Engineer: The target is a NIPSNAP domain-containing protein from Gammaproteobacteria. Everything here, structures and binding effects alike, comes from model predictions, so experiments could turn out differently.
Target sequence: MIFQLRQYDIHPGKMLAWIEVFETHIRPLHQRLGMTIHGAWQALDTNTFIWIRGFETEAAIDVLEAAYFGSPERKALGDLPQQLIEKMTITRLTDYDPPSTIS
Starting binder, our first baseline: SEQKRKLFEFAFGTDDEEEGEQQLEKVSKELKKVQKERGGKNFLDDFDIALKRLGFDTKKYDPLVMKRLYKYLAEVDPEFYLMAEI

The predicted pose of the binder on its target:
Amino acid sequence: MIFQLRQYDIHPGKMLAWIEVFETHIRPLHQRLGMTIHGAWQALDTNTFIWIRGFETEAAIDVLEAAYFGSPERKALGDLPQQLIEKMTITRLTDYDPPSTIS
Amino acid sequence: SEQKRKLFEFAFGTDDEEEGEQQLEKVSKELKKVQKERGGKNFLDDFDIALKRLGFDTKKYDPLVMKRLYKYLAEVDPEFYLMAEI
């Protein structure tokens, strides 16, 4: 499994609008296309939205992202998500085996 | 990389990575003109228009080709990083 920790700094006053876009359009489209969302959170002390999506393999990322950005649903959103997000950071993650990979 | 060179050969007709990146710089400049003309409301539509203005037939580009072009565009012009990833 390959995971993406996605951190979005949301423009001041825009967090409610962003969450509405995410829950109405982005999450359902990910689920329909077979991309798993492992969690989504609003930060307590900053204007940050954090979520994690997963892929079975690195090769699947390109294929599923192509299906996502090529979909009529994503195209219909236009640049609305980008207008709400000031800055983004992506951290790539994978599972670990506890004993021999920690040292 | 080999994947990047193969993409550039298919999309731009060059197997030279530097020439392909120079072509993406031209696409970046044209894309900014398209965004200014159209109000910058839809990156994906504006990207398609920019490619067409530069003489490329985007009907030949499947979604995987387009997605890879978005990603490499953001490498040559980081202004588009947010647009390419969201």

Engineer: The first step combines K41Y, F43Y and L82E. In the binder's loop, K41 shares a backbone-to-backbone H-bond with target D79, and F43, just inside helix 3, makes a backbone H-bond to D79 too. L82, in helix 5, rests on target Q82 and M88. I'm worried this trio might wreck binding. Should I be?

Analyst: Yes, binding is predicted to worsen by a large margin, so the baseline stays. The model finds no placement it trusts, so there are no new contacts to read. One plausible factor is L82E, which puts a charge where a greasy side chain met M88.

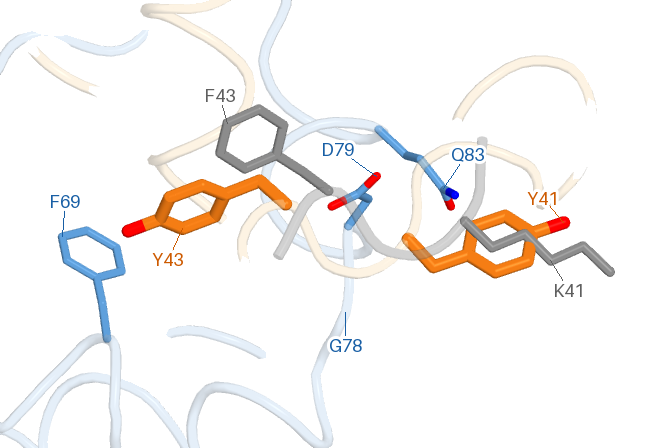
K41Y and F43Y laid onto the earlier design's pose near target F69, G78, D79 and Q83, with old side chains gray, new ones orange and target residues blue. Dashes in these pictures mark polar contacts in a single prediction; the text goes by what most predictions agree on, which may be fewer bonds.

Engineer: Next, K67Y with R68L, side by side in helix 4. K67 forms salt bridges with target D62 and E65 and lies along E65 and A66; R68 has its own salt bridge with D62. Is this pair harmful or helpful to the complex with the target?

Analyst: Harmful, by a wide predicted margin. Again no trustworthy placement emerges. The pair removes two positive charges facing acidic D62 and E65, which probably hurts, but the step can't say which change matters more.

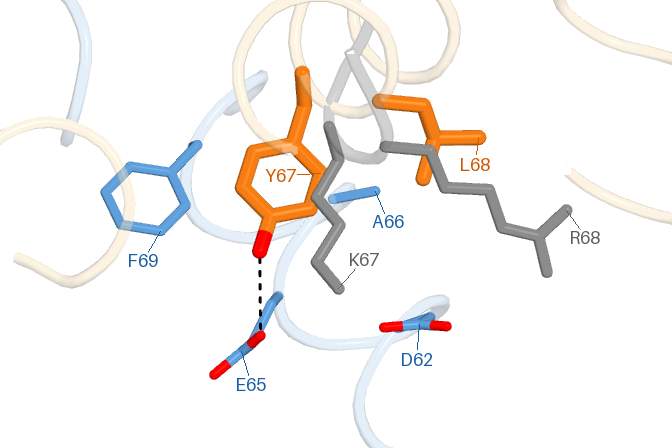
K67Y and R68L beside target D62, E65, A66 and F69.

Engineer: Now K71H and L82Y. K71, in helix 4, has no lasting contact with the target, while L82 still covers target Q82 and M88. If you can, please tell me: with this variant, does the binder become less sticky toward the target?

Analyst: Yes, much less sticky, according to the predictions. The variant can't be placed reliably, so its contacts are unknown. Tyrosine is much bulkier than leucine and may not fit at 82, though K71H could share the blame.

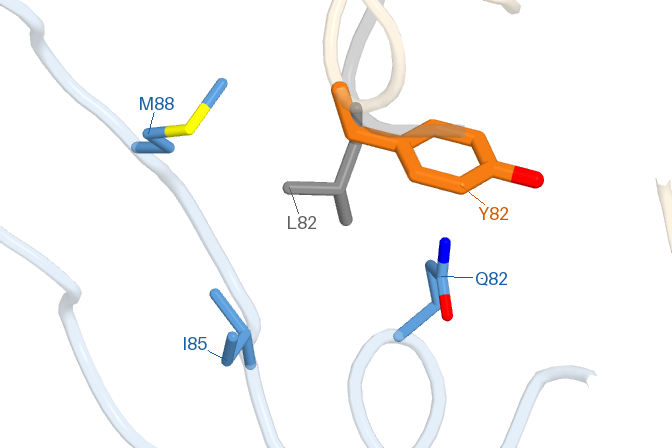
L82Y laid onto the earlier design's pose, near target Q82, I85 and M88.

Engineer: This step is K41Q, N42F and P63S. K41 offers D79 its backbone. N42's side chain H-bonds to the backbone of target K75 and touches G78, while its own backbone H-bonds to D79. P63, in helix 4, sits on target A66. I'm worried this might wreck binding. Should I be?

Analyst: Yes, a large loss is predicted. Q41 keeps its backbone link to D79 and S63 still meets A66, but F42 only leans on K75, and the backbone H-bonds from 42 and 43 to D79 vanish. Phenylalanine can't replace asparagine's polar side-chain bond, which is a likely part of the problem.

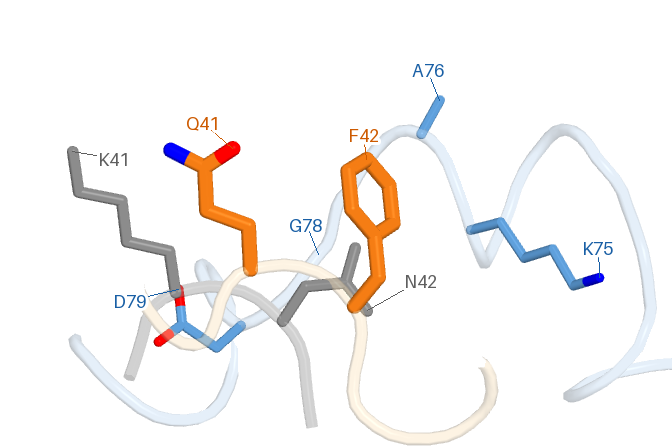
N42F and K41Q near target K75, A76, G78 and D79.

Engineer: K41Q returns, now with L44Y. L44, in helix 3, lies against target F69. Are these changes harmful or helpful to the complex?

Analyst: Neither; the prediction is roughly neutral, and the baseline is unchanged. Q41 keeps the backbone bond to D79. Y44 touches F69 and R74 and H-bonds to R74, and the backbones of L82 and I86 gain bonds to target Q82 and Y68. Why these extras bring no predicted gain isn't clear from the contacts.

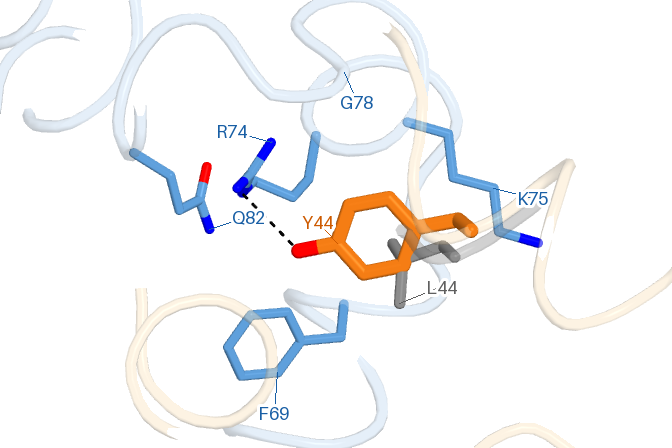
L44Y near target F69, R74, K75, G78 and Q82.

Engineer: F43M, L82I and E85R come next. F43 gives D79 a backbone H-bond, and L82 rests on Q82 and M88. E85, in the C-terminal loop, bonds to target R6 through its backbone and touches M88 and I90, but its negative charge is near target E65. Does the binder become less sticky with this variant?

Analyst: Yes, far less sticky, as modelled. There is no dependable pose, so the contacts can't explain why. Arginine does remove the like charge near E65, but any benefit is outweighed or hidden by the rest of the set.

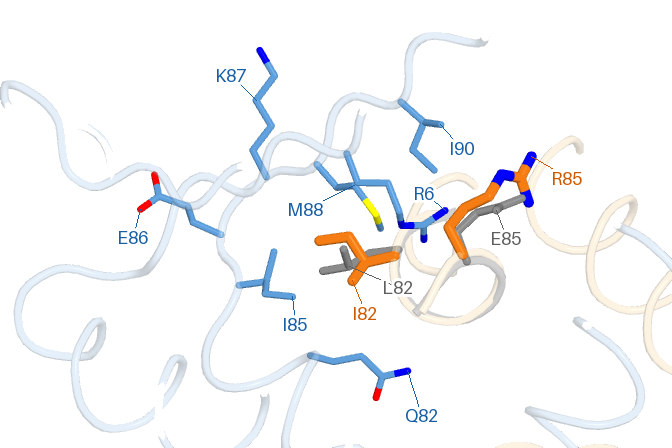
E85R and L82I near target R6, Q82, I85, E86, K87, M88 and I90.

Engineer: Now K67Y, L82K and E85Q. The old K67 bridges D62 and E65, L82 covers Q82 and M88, and E85 has the contacts just described. I'm worried this might wreck binding. Should I be?

Analyst: No, it is predicted to enhance it, and all three changes enter the baseline. Y67 spreads over D62, E65, A66 and F69 and H-bonds to E65. K82's side chain H-bonds to the backbones of Q82 and I85, and Q85 keeps its predecessor's contacts. K71 now bridges E65, though P63 loses A66 and I86 loses Y8. Neutral glutamine likely eases the repulsion near E65, but the credit is shared.

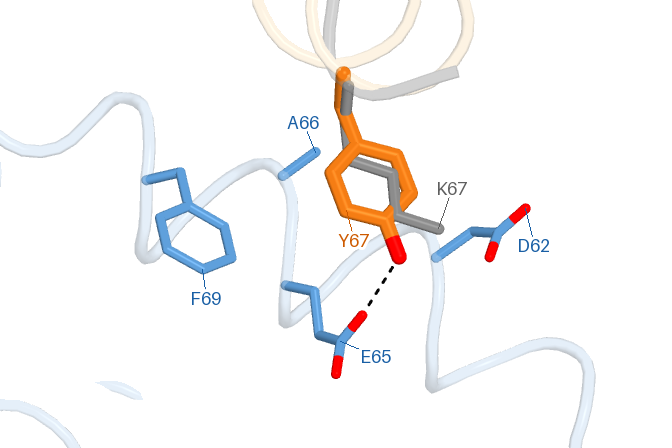
K67Y near target D62, E65, A66 and F69.

Engineer: On that new baseline, try K26E, L44W and R68L. K26, in helix 2, touches nothing on the target, L44 now merely grazes F69, and R68 holds its salt bridge with D62. Harmful or helpful?

Analyst: Harmful, on the predictions, though less drastically than most failures so far. W44 makes fuller contact with F69, but L68 only rests on D62, and Y67 loses its H-bond to E65. A greasy leucine can't replace arginine's charge pairing with D62, a likely cost even though K71 now bridges that residue.

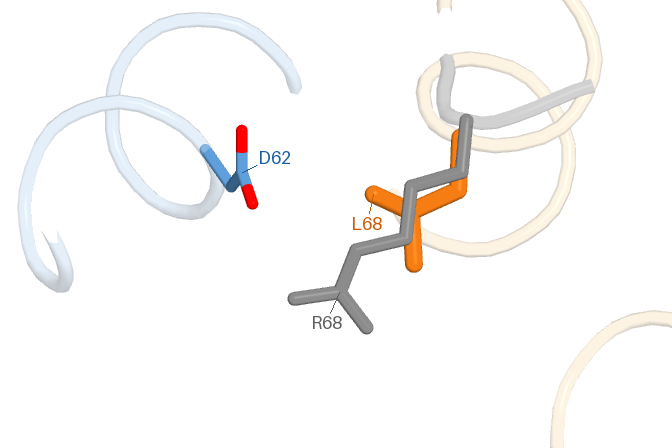
R68L beside target D62.

Engineer: L64H and I86E are next. L64, in helix 4, sits on target D62 and A66. I86, in the C-terminal loop, covers P81, Q82, I85 and M88, and its backbone bonds to R74. Does this variant make the binder less sticky?

Analyst: Yes, much less sticky is the prediction, even though the new contacts look plentiful. E86 forms a salt bridge with R74 and H-bonds to Y68 and Q82, while H64 meets D62 and V63. Perhaps a charged side chain pays too much to replace isoleucine's greasy contact with I85 and M88, but the contact list alone doesn't settle it.

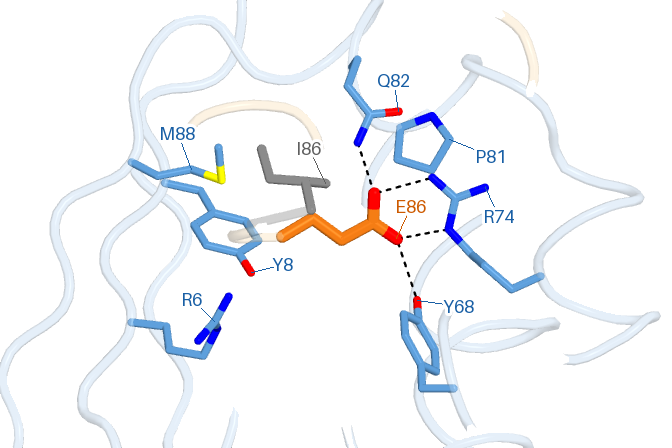
I86E near target R6, Y8, Y68, R74, P81, Q82 and M88.

Engineer: Next, L64M, Y67F and I86K. L64 and I86 have the contacts just listed, and Y67 lies on D62, E65, A66 and F69 with an H-bond to E65. I'm worried about this one too. Should I be?

Analyst: Yes, binding is expected to worsen greatly, with no reliable placement. Y67F removes the hydroxyl that could bond to E65, and I86K puts a charge in a largely greasy contact. Either may contribute; the step doesn't separate them.

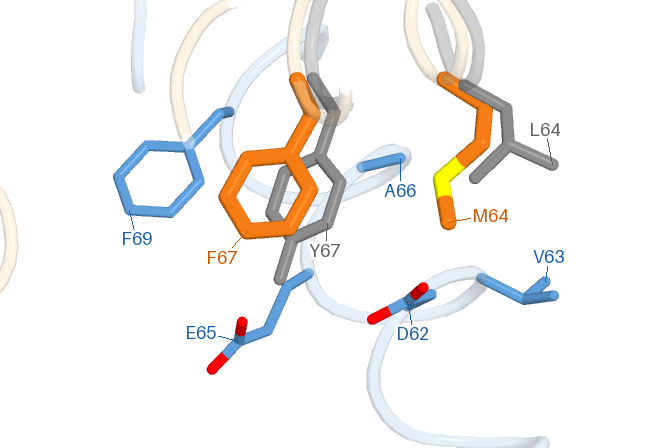
Y67F and L64M laid onto the earlier design's pose, near target D62, V63, E65, A66 and F69.

Engineer: K41H, L44F and Y67V now. K41 keeps its backbone bond to D79, L44 grazes F69, and Y67 is as before. Harmful or helpful to the complex?

Analyst: Harmful, and strongly so by prediction. H41 keeps the D79 bond and F44 settles on F69, but V67 loses D62 and the H-bond to E65. Valine is smaller and has no hydroxyl, which probably matters here, though three changes came together.

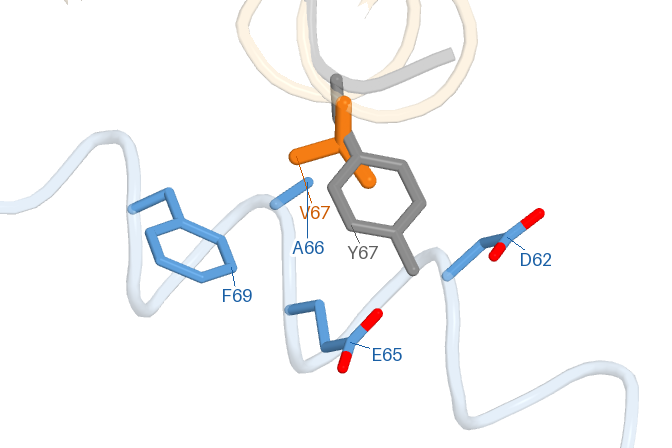
Y67V near target D62, E65, A66 and F69.

Engineer: L44F again, now with M83Y. M83, in helix 5, rests on target D79 and Q82 and has a backbone H-bond to Q82. L44 still just grazes F69. Does the binder become less sticky?

Analyst: Yes, the model expects a large drop. F44 sits on F69, but Y83 has only faint contact with F69 and Q82 and loses D79. The backbone bonds from N42 and F43 to D79 go too. Tyrosine's extra size and polarity may not suit position 83.

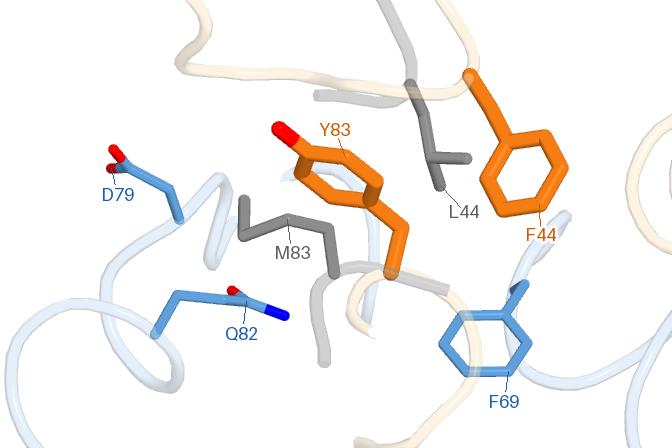
M83Y and L44F near target F69, D79 and Q82.

Engineer: Y67R with R68N. Y67 covers D62, E65, A66 and F69 and bonds to E65, while R68 bridges D62. I'm worried this might wreck binding. Should I be?

Analyst: Yes, it is predicted to worsen, though not among the largest drops. R67 forms a salt bridge with E65 and still touches A66 and F69, but leaves D62. N68 has no steady target contact. Losing arginine's charge at 68 is a likely cost, although K71 shifts its salt bridge to D62.

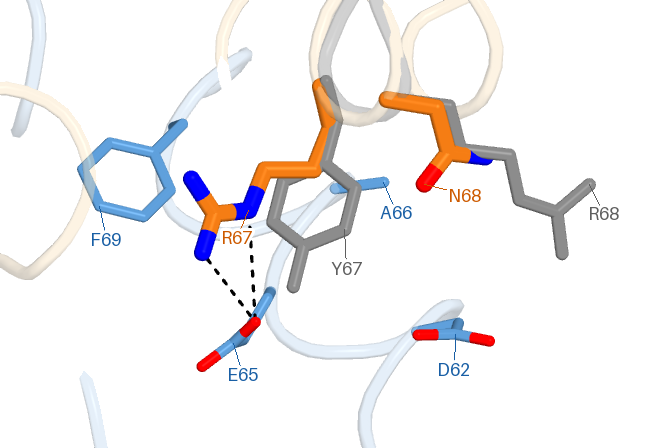
Y67R and R68N near target D62, E65, A66 and F69.

Engineer: M83F and A84V, neighbours in helix 5. M83 has the D79 and Q82 contacts described earlier, and A84 only brushes F69. Harmful or helpful?

Analyst: Helpful, by prediction, and both changes join the baseline. F83 still covers D79 and Q82, though its backbone bond to Q82 is gone, and V84 brushes F69 as before. L44 now reaches K75, P63 regains A66, and K71 bridges D62 rather than E65. The larger greasy side chains may help, but the step can't divide the credit.

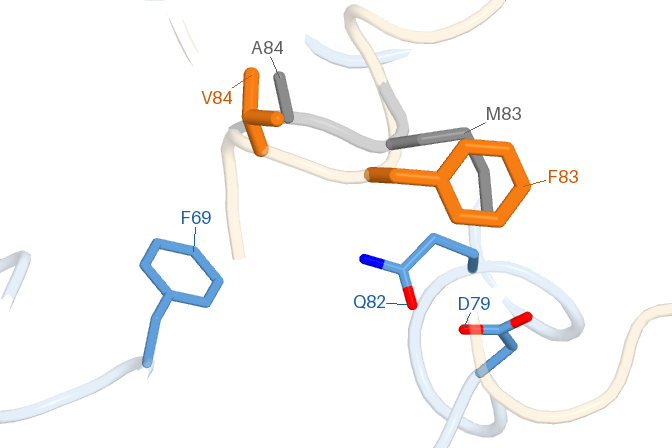
M83F and A84V near target F69, D79 and Q82.

Engineer: From there, Y67G, Y81L and F83Q. Y67 still spans D62, E65, A66 and F69, now without the H-bond to E65. Y81, in helix 5, just touches I90, and F83 covers D79 and Q82. Less sticky?

Analyst: Yes, far less sticky, the predictions say, and the pose is lost. Glycine has no side chain to cover A66 and F69, so a large contact probably disappears, but Y81L and F83Q may add to the damage.

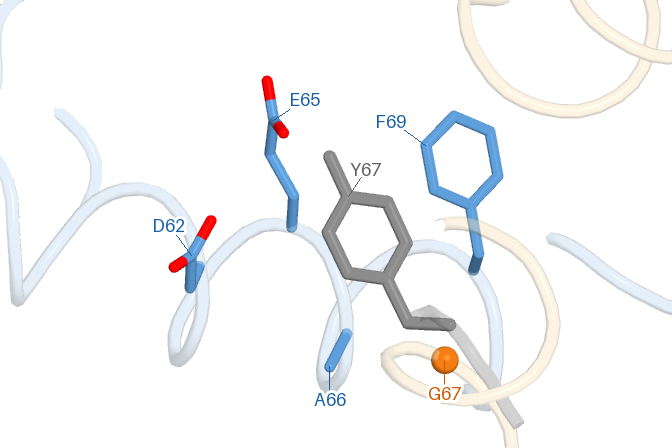
Y67G near target D62, E65, A66 and F69.

Engineer: L44W, P63A and Y70A. L44 rests on F69 and K75, P63 on A66, and Y70, in helix 4, barely reaches F69. I'm worried this might wreck binding. Should I be?

Analyst: No, it is predicted to enhance it, and the trio joins the baseline. W44 lies on F69, A63 still meets A66, and A70 touches nothing lasting. K82 even loses its side-chain bonds to the Q82 and I85 backbones. Tryptophan's broad aromatic surface may suit F69, but the gain belongs to the set.

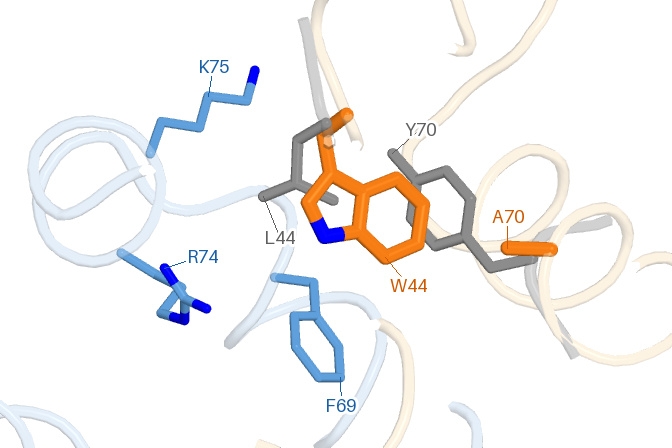
L44W and Y70A near target F69, R74 and K75.

Engineer: Now W44F and Q85M. W44 lies on F69; Q85 bonds to R6 through its backbone and touches M88 and I90. Harmful or helpful?

Analyst: Harmful, with a large predicted loss. Yet F44 still sits on F69, and M85 keeps all of Q85's contacts. Elsewhere A63 loses A66 and Y67 loses D62. Those shifts hardly account for so big a drop, so the cause stays open.

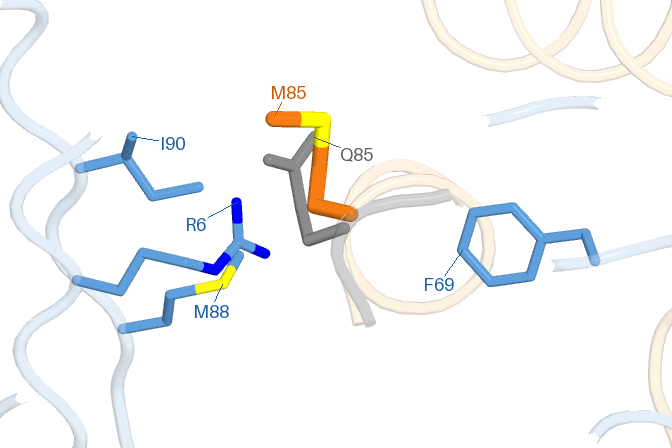
Q85M near target R6, F69, M88 and I90.

Engineer: L64P, F83L and I86A. L64 rests on D62 and A66, and F83 on D79 and Q82. I86 covers I26, W51 and M88, with backbone bonds to R74 and Q82. Does the binder become less sticky?

Analyst: Yes, much less sticky, as computed. P64 keeps only A66, L83 loses D79, and A86 loses I26 and W51. N42 also lets go of K75 and G78. The smaller side chains at 83 and 86 probably cover less of the target, and proline can disturb a helix.

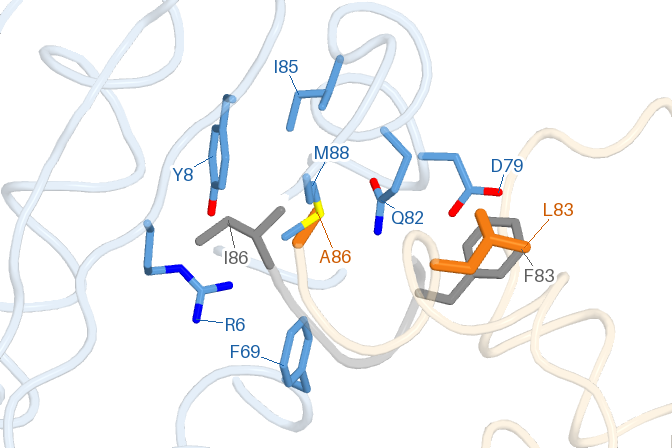
I86A and F83L near target R6, Y8, F69, D79, Q82, I85 and M88.

Engineer: A63M, F83R and V84K. A63 sits on A66, F83 on D79 and Q82, and V84 brushes E65 and F69. I'm worried this might wreck binding. Should I be?

Analyst: Yes, a large loss is predicted, and the model can't place the variant. Two positive charges replace greasy side chains in helix 5, a likely burden, though A63M may contribute.

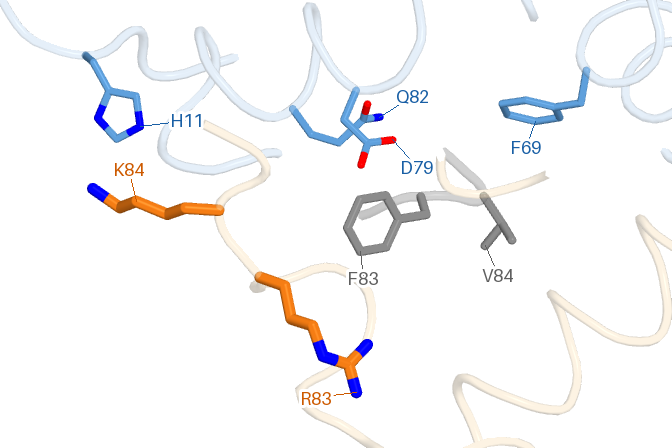
F83R and V84K laid onto the earlier design's pose, near target H11, F69, D79 and Q82.

Engineer: Where does that leave the design?

Analyst: The best is the baseline from the L44W, P63A and Y70A step. It also carries K67Y, L82K, E85Q, M83F and A84V, and is predicted to bind far better than the start.
Final binder: SEQKRKLFEFAFGTDDEEEGEQQLEKVSKELKKVQKERGGKNFWDDFDIALKRLGFDTKKYDALVMYRLAKYLAEVDPEFYKFVQI

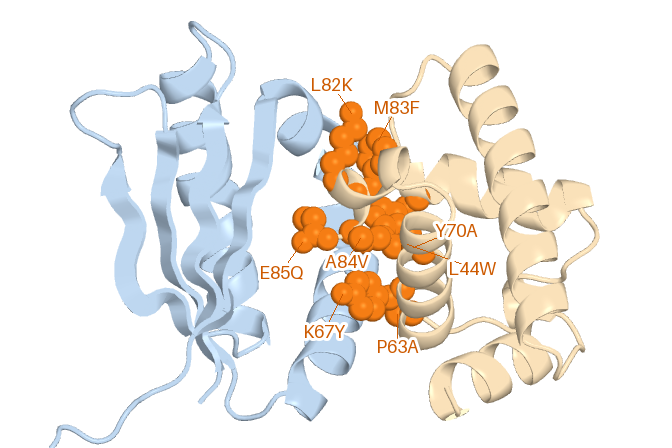
The whole final complex, target pale blue and binder pale orange, with side chains that differ from the start as orange spheres.

Engineer: So what does this target want from a binder?

Analyst: The predictions favor a helix 4 that pairs aromatic cover with positive charge. Tyrosine at 67 covers A66 and F69 between acidic D62 and E65; F, V, R and G there all came in losing sets. Keep arginine at 68 for D62, since every set that replaced it fared worse, and lysine at 71, which can bridge D62 or E65. Leucine suits 64, and small alanine works at 63.

In helix 3, position 44 wants a greasy or aromatic side chain on F69. Tryptophan is in the best design, but it also appeared in a losing set, so its own value is unproven. In helix 5, phenylalanine at 83 is favored over the polar, charged or smaller options tried, and lysine is the best-supported choice at 82.

In the loops, keep N42, whose side chain holds the K75 backbone, and the backbone bonds to D79, which tolerate some variety at 41. Near the C-terminus, neutral glutamine suits 85, and isoleucine at 86 covers I26, W51 and M88.

Avoid negative charge near D62 and E65, charged or shrunken side chains at 86, and the loss of R68. Most of these changes were made in groups, so treat each single-position lesson as a lead, not a proof.